# A minibinder on the surface of an SRPBCC family protein

The surface covered by this binder belonged to an SRPBCC family protein. Its strands offered valines and a tryptophan, the surrounding loops added prolines, isoleucines and a lysine, and a helix contributed a tyrosine. It was largely hydrophobic, with some backbone available for hydrogen bonds.

Target sequence: MSREIPATRDAAWRVLTDTNQWPDWGPSVRAVESSERIVERGTTGRVTTPIGTVPFEITSCRDYRWTWRVAKIPATGHRVENVRADHCRVVFEIPLLAAGYAPVCQRALGRIEALLRD

Starting binder, with 65 residues and four helices: MTIEEFIELLKADGQDALDAFVKEVNEAAKSGMFTKEEAKEIIDDAKSDPDNFKEAVAAIFVAQQ

Each trial made substitutions in the best design so far, called the parent. All structures and effects on binding were computed rather than measured, and may be mistaken.

## The rim and the loop after helix 2

Trial 1 made E38Q in the binder's helix 3, where Glu38 had no lasting contact with the target. Predicted affinity was essentially unchanged, and the parent stayed. Gln38 found no partner either, although a salt bridge appeared between binder Glu4 and target Arg30.

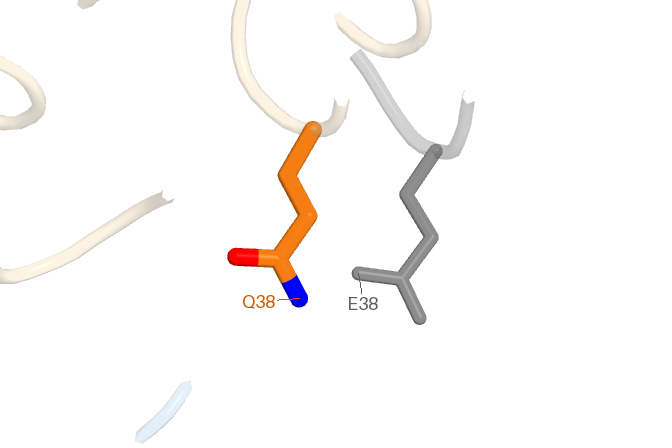
E38Q is shown with the old side chain gray and the new orange; target residues, blue in close-ups, are too distant to appear. Dashes in these pictures mark polar contacts in a single prediction; the text goes by what most predictions agree on, which may be fewer bonds.

Trial 2 paired L9K with M33K. Binder Leu9 had no regular partner, while Met33, in a loop, lay against target Pro74 and Ala98. Predicted affinity fell. The binder could not be placed reliably; a charge beside nonpolar residues may have been costly, but either lysine could have been responsible.

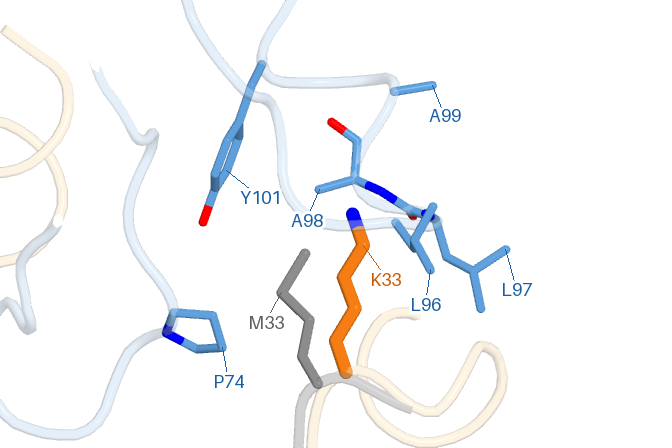
M33K is overlaid on the parent's pose, near target Pro74, Leu97, Ala98 and Tyr101.

## The C-terminal end and its surroundings

Trial 3 introduced V62L and Q64V in helix 4. Binder Val62 sat among target Val47, Val54, Trp68 and Val70, while Gln64 touched target Tyr101 and Val104 and made a backbone hydrogen bond to Thr76. The modelled interface deteriorated. Leu62 traded Trp68 for Thr49, and Val64 kept only Tyr101. Neighbouring contacts changed too, suggesting that the helix had shifted.

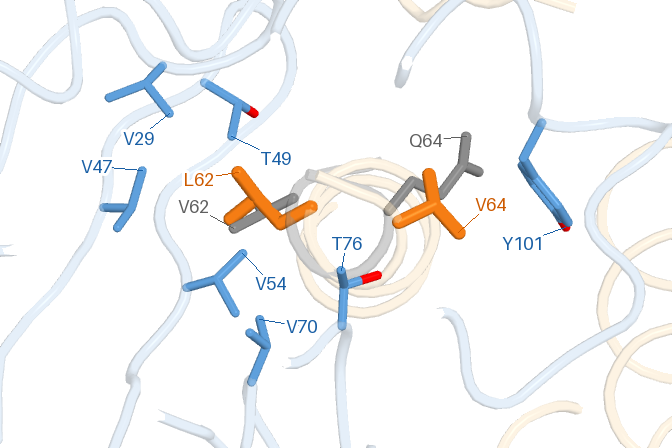
V62L and Q64V appear with target Val47, Thr49, Val54, Val70, Thr76 and Tyr101.

Trial 4 combined M33V, facing target Pro74 and Ala98, with Q65F. The binder's terminal Gln65 lay along target Gly26, Pro27 and Ser28, hydrogen bonding to the Ser28 backbone. Predicted affinity was lower. Val33 met target Leu97 instead, and Phe65 reached target Trp22, Trp25 and Trp68. That packing perhaps failed to repay the lost hydrogen bond.

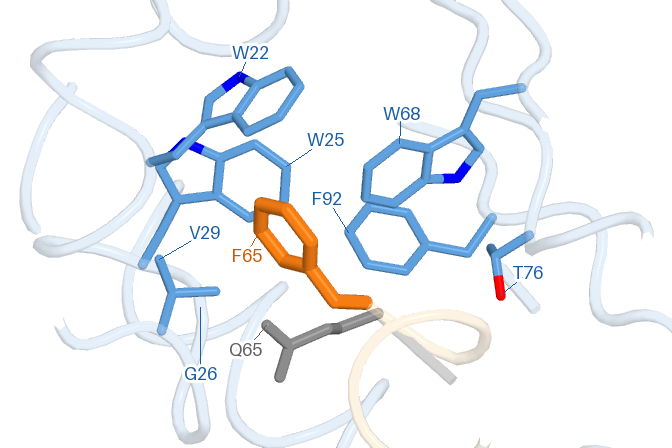
Q65F is shown among target Trp22, Trp25, Val29 and Trp68.

In trial 5, Q65I replaced the same glutamine, and E55L replaced a glutamate that grazed target Thr53, Val54 and Pro55. The modelled interface deteriorated. Leu55 met target Val54 and Ile65 met target Trp25, but the Ser28 bond and some contacts with target Pro50 and Ile51 vanished, possibly outweighing those gains.

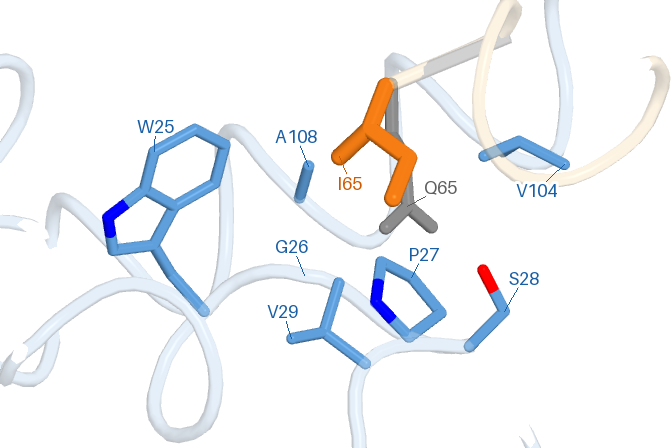
Q65I appears beside target Trp25, Gly26, Pro27 and Ser28.

## Around the target's Pro50 and Ile51 loop

Trial 6 tested A58Y, where the binder's helix 4 rested an alanine against target Thr49 and Gly52. Predicted affinity dropped sharply. No dependable binding arrangement emerged. Alanine opposite glycine allows a very close approach, which probably left no room for a ring.

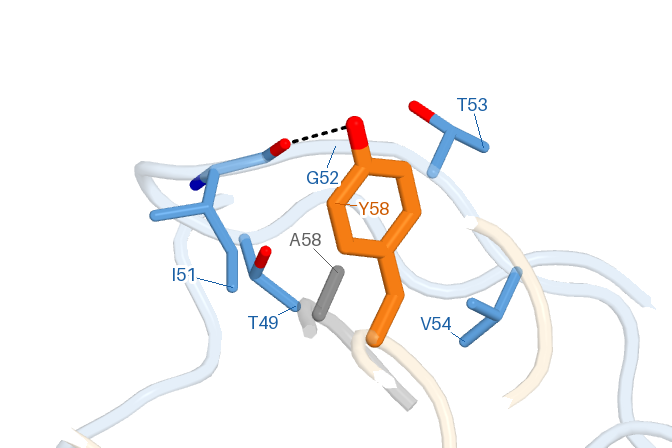
A58Y is shown with target Thr49, Ile51, Gly52 and Val54.

Trial 7 joined I3T and M33W. In helix 1, binder Ile3 covered target Ser28, Thr49, Pro50 and Ile51, while Met33 contacted target Pro74 and Ala98. The pair lowered predicted affinity and left the binder's placement uncertain. Reduced hydrophobic cover at position 3 or crowding at 33 could explain this.

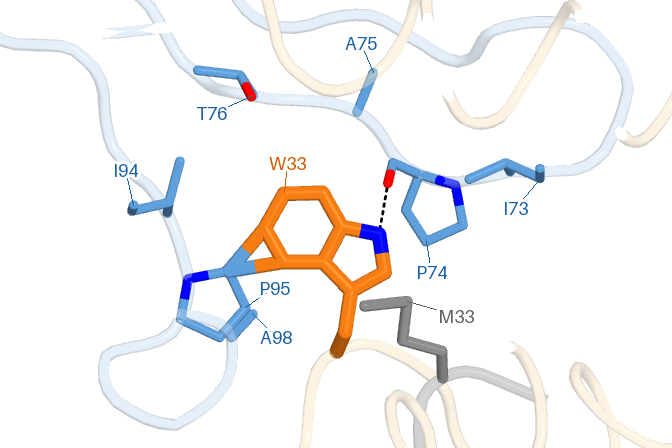
M33W appears near target Ile73, Pro74, Pro95 and Ala98.

## The outer surface and the target's Ile73

Trial 8 made D16K in helix 2 together with E38Q; neither original residue engaged the target consistently. Predicted affinity was higher, and this design became the parent. The new residues also lacked stable partners, so contacts did not explain the gain. Since E38Q alone had been neutral, D16K or the combination presumably mattered.

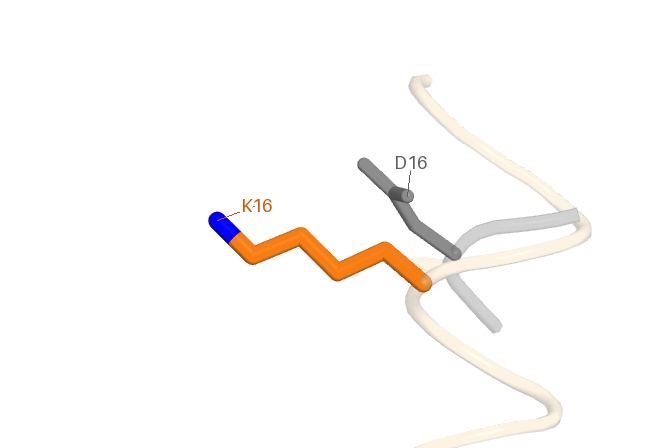
D16K is shown with no target residue near enough to draw.

Trial 9, I60V, shortened a helix 4 side chain that only brushed target Ile73 in this parent. Predicted affinity held steady, and the substitution was not kept. Val60 brushed the same residue, suggesting that the missing methyl group had contributed little.

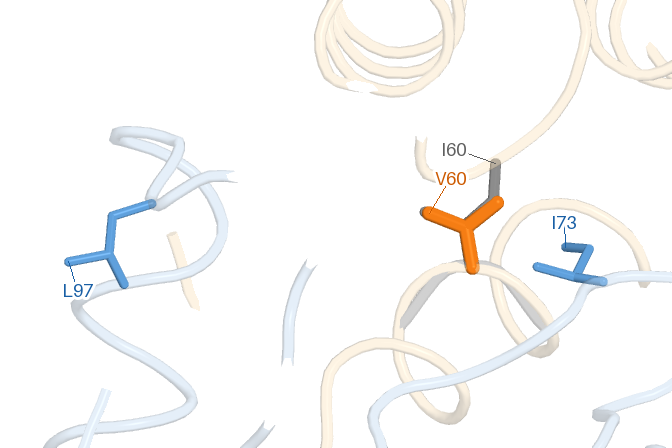
I60V appears with target Ile73 and Leu97.

Trial 10 made I42V in helix 3, where the isoleucine also skimmed target Ile73. The modelled interface fared about the same, leaving the parent in place. Val42 lost that marginal contact, apparently at little cost.

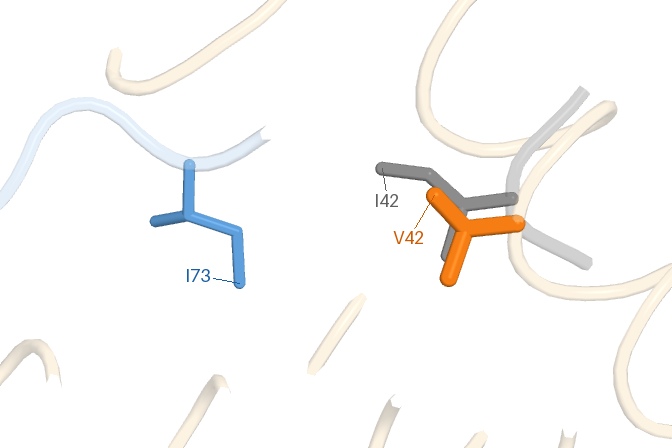
I42V is shown beside target Ile73.

## The faces of helices 1 and 4

Trial 11 combined I3N and V62F. Binder Ile3 lay on target Ser28, Pro50 and Ile51, and Val62 occupied the patch formed by the target's valines and Trp68. Predicted affinity was far lower, with no trustworthy placement of the binder. Phenylalanine may have overfilled the patch, while asparagine may have suited the nonpolar loop poorly.

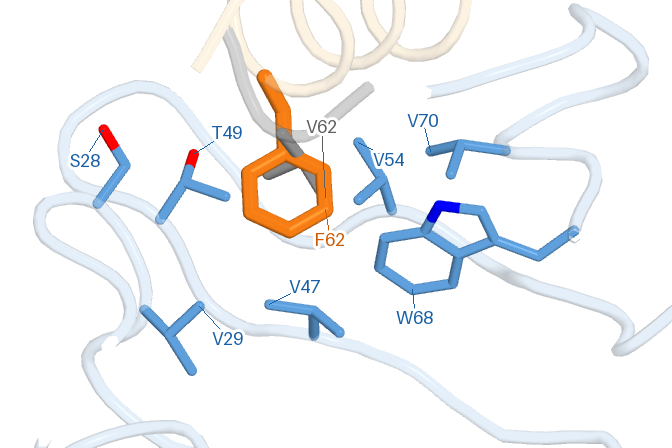
V62F appears among target Val47, Val54, Trp68 and Val70.

In trial 12, K54L replaced a helix 4 lysine that leaned on target Ile51. The modelled interface deteriorated. Leu54 scarcely reached Ile51, although contacts formed elsewhere. Lysine's long hydrocarbon stem probably supplied a reach that branched leucine lacked.

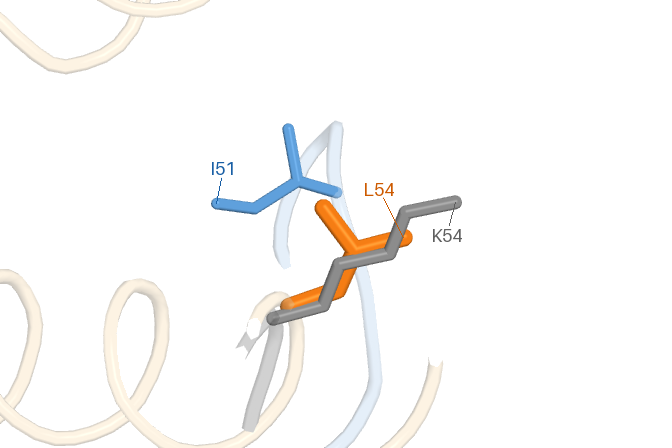
K54L is shown next to target Ile51.

Trial 13 made I7F and Q65H. Binder Ile7 covered target Pro50 and Ile51, and Gln65 bonded to the target's Ser28 backbone. Predicted affinity fell steeply. Phe7 kept the same partners, whereas His65 left Ser28 for the target's tryptophans, and the salt bridge from binder Glu41 to target Lys72 disappeared. Every replacement of Gln65 had lost the Ser28 bond, a plausible shared cause, though none was tested alone.

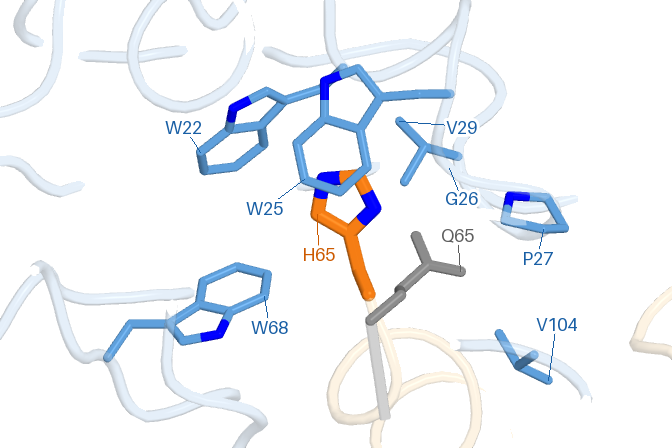
Q65H appears with target Trp22, Trp25, Val29 and Trp68.

Trial 14 made I60F, replacing the isoleucine at the fringe of target Ile73. The modelled interface improved, giving a new parent. Phe60 packed against target Tyr101, as did binder Ala28, and binder Ser31 gained target Leu97 and Ala98, though Met33 lost target Pro74. The ring likely spanned a gap that isoleucine and valine could not.

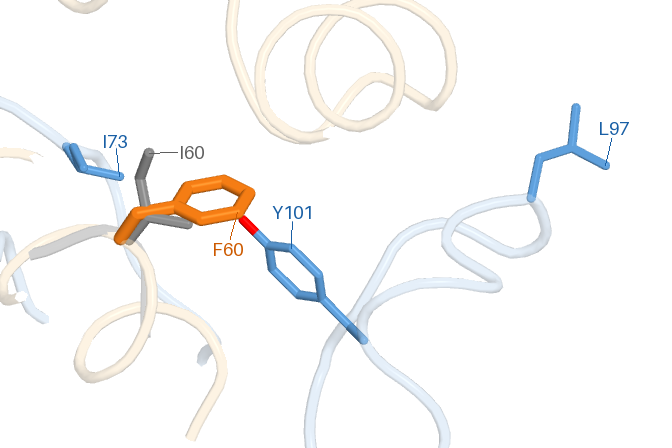
I60F is shown with target Ile73, Leu97 and Tyr101.

Trial 15 tested L10M in helix 1, where leucine made only glancing contact with target Ile51. Predicted affinity was lower. Met10 settled against Ile51, but binder Met33 exchanged target Ala75, Pro95 and Tyr101 for Ile94. The local gain may have disturbed the fit elsewhere.

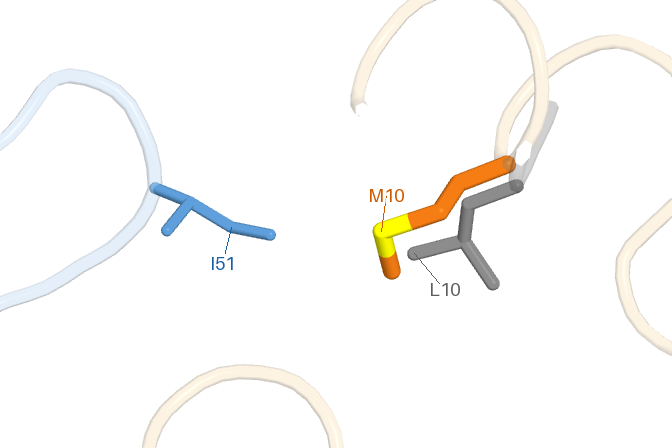
L10M appears beside target Ile51.

Trial 16 paired I7M, facing target Pro50 and Ile51, with F60Y, facing target Tyr101. The modelled interface deteriorated. Both replacements kept those partners, but binder Ala28 lost Tyr101 and binder Met33 lost target Ala75. Methionine's flexibility or tyrosine's hydroxyl might have loosened the packing.

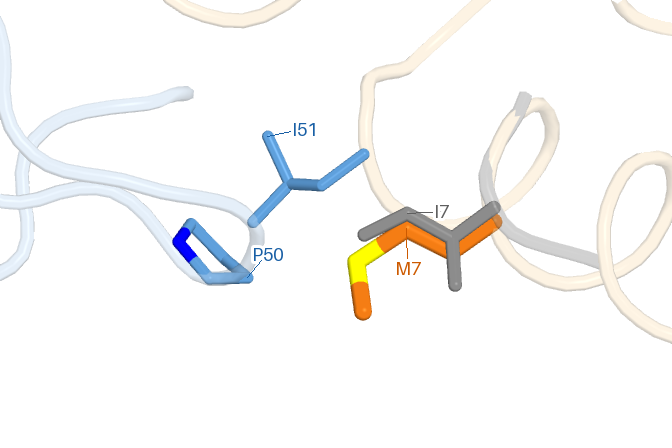
I7M is shown against target Pro50 and Ile51.

Trial 17 introduced I3L and E55K. Binder Ile3 contacted target Ser28, Thr49, Pro50 and Ile51, while Glu55 lightly touched target Val54, Pro55 and Ala71. Predicted affinity rose, and both substitutions were carried forward. Leu3 kept all but Pro50, Lys55 grazed Val54, and binder Thr2 reached target Pro103. A reseated N-terminus or the charge reversal could have helped; their effects were not separated.

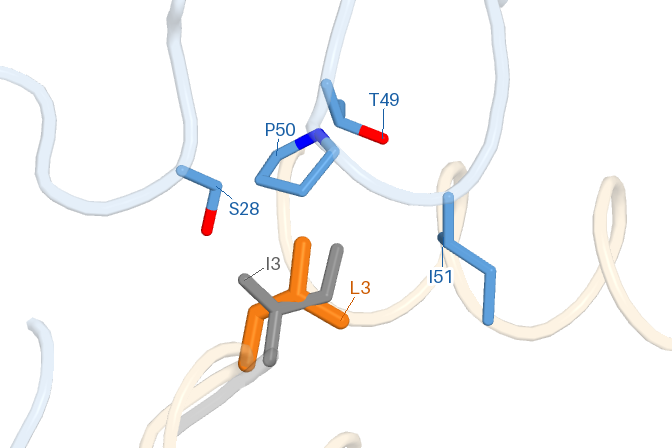
I3L appears with target Ser28, Thr49, Pro50 and Ile51.

Trial 18 combined E41Y and A58F. Binder Glu41 formed the salt bridge with target Lys72, and Ala58 sat against target Gly52. Predicted affinity was much lower, and the binder's position could not be established. Tyrosine could not form that salt bridge, and a ring at 58 probably clashed, as suspected in trial 6.

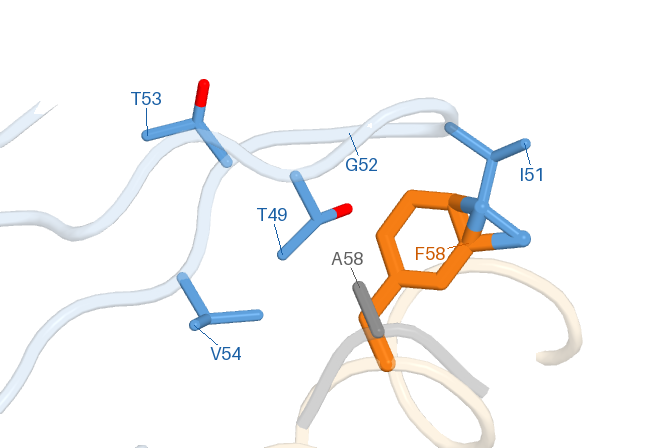
A58F is shown near target Thr49, Ile51, Gly52 and Val54.

## The whole interface

The best design came from trial 17 and carried I3L, D16K, E38Q, E55K and I60F. Its predicted affinity was far higher than the starting binder's, and its interface was modelled with confidence.

Final sequence: MTLEEFIELLKADGQKALDAFVKEVNEAAKSGMFTKEQAKEIIDDAKSDPDNFKKAVAAFFVAQQ

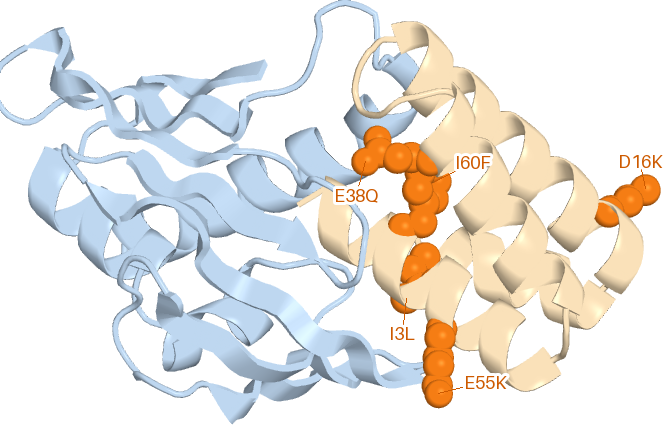
The final complex shows the target in pale blue, the binder in pale orange and the substituted side chains as orange spheres.

The predictions favored an interface carried by the binder's helix 4: small Ala58 against target Gly52, compact Val62 on the hydrophobic strands, and aromatic Phe60 against target Tyr101. Binder Ala63 and Gln64 made backbone hydrogen bonds to target Thr76, while Gln65 bonded to target Ser28 and His78.

Around target Ile51, they favored aliphatic side chains at binder positions 3 and 7 and a long lysine at 54. At the rim, the binder retained nonpolar Met33 against the target's loops, and acidic Glu41 and Asp45 beside target Lys72.

The clearest thing to avoid was a ring at binder position 58. Designs that enlarged Val62, made position 3 polar, or replaced Met33 or Gln65 also had lower predicted affinity, although that evidence came from paired substitutions. Even on this hydrophobic surface, the predictions favored close fit and preserved hydrogen bonds over simply adding hydrophobic bulk.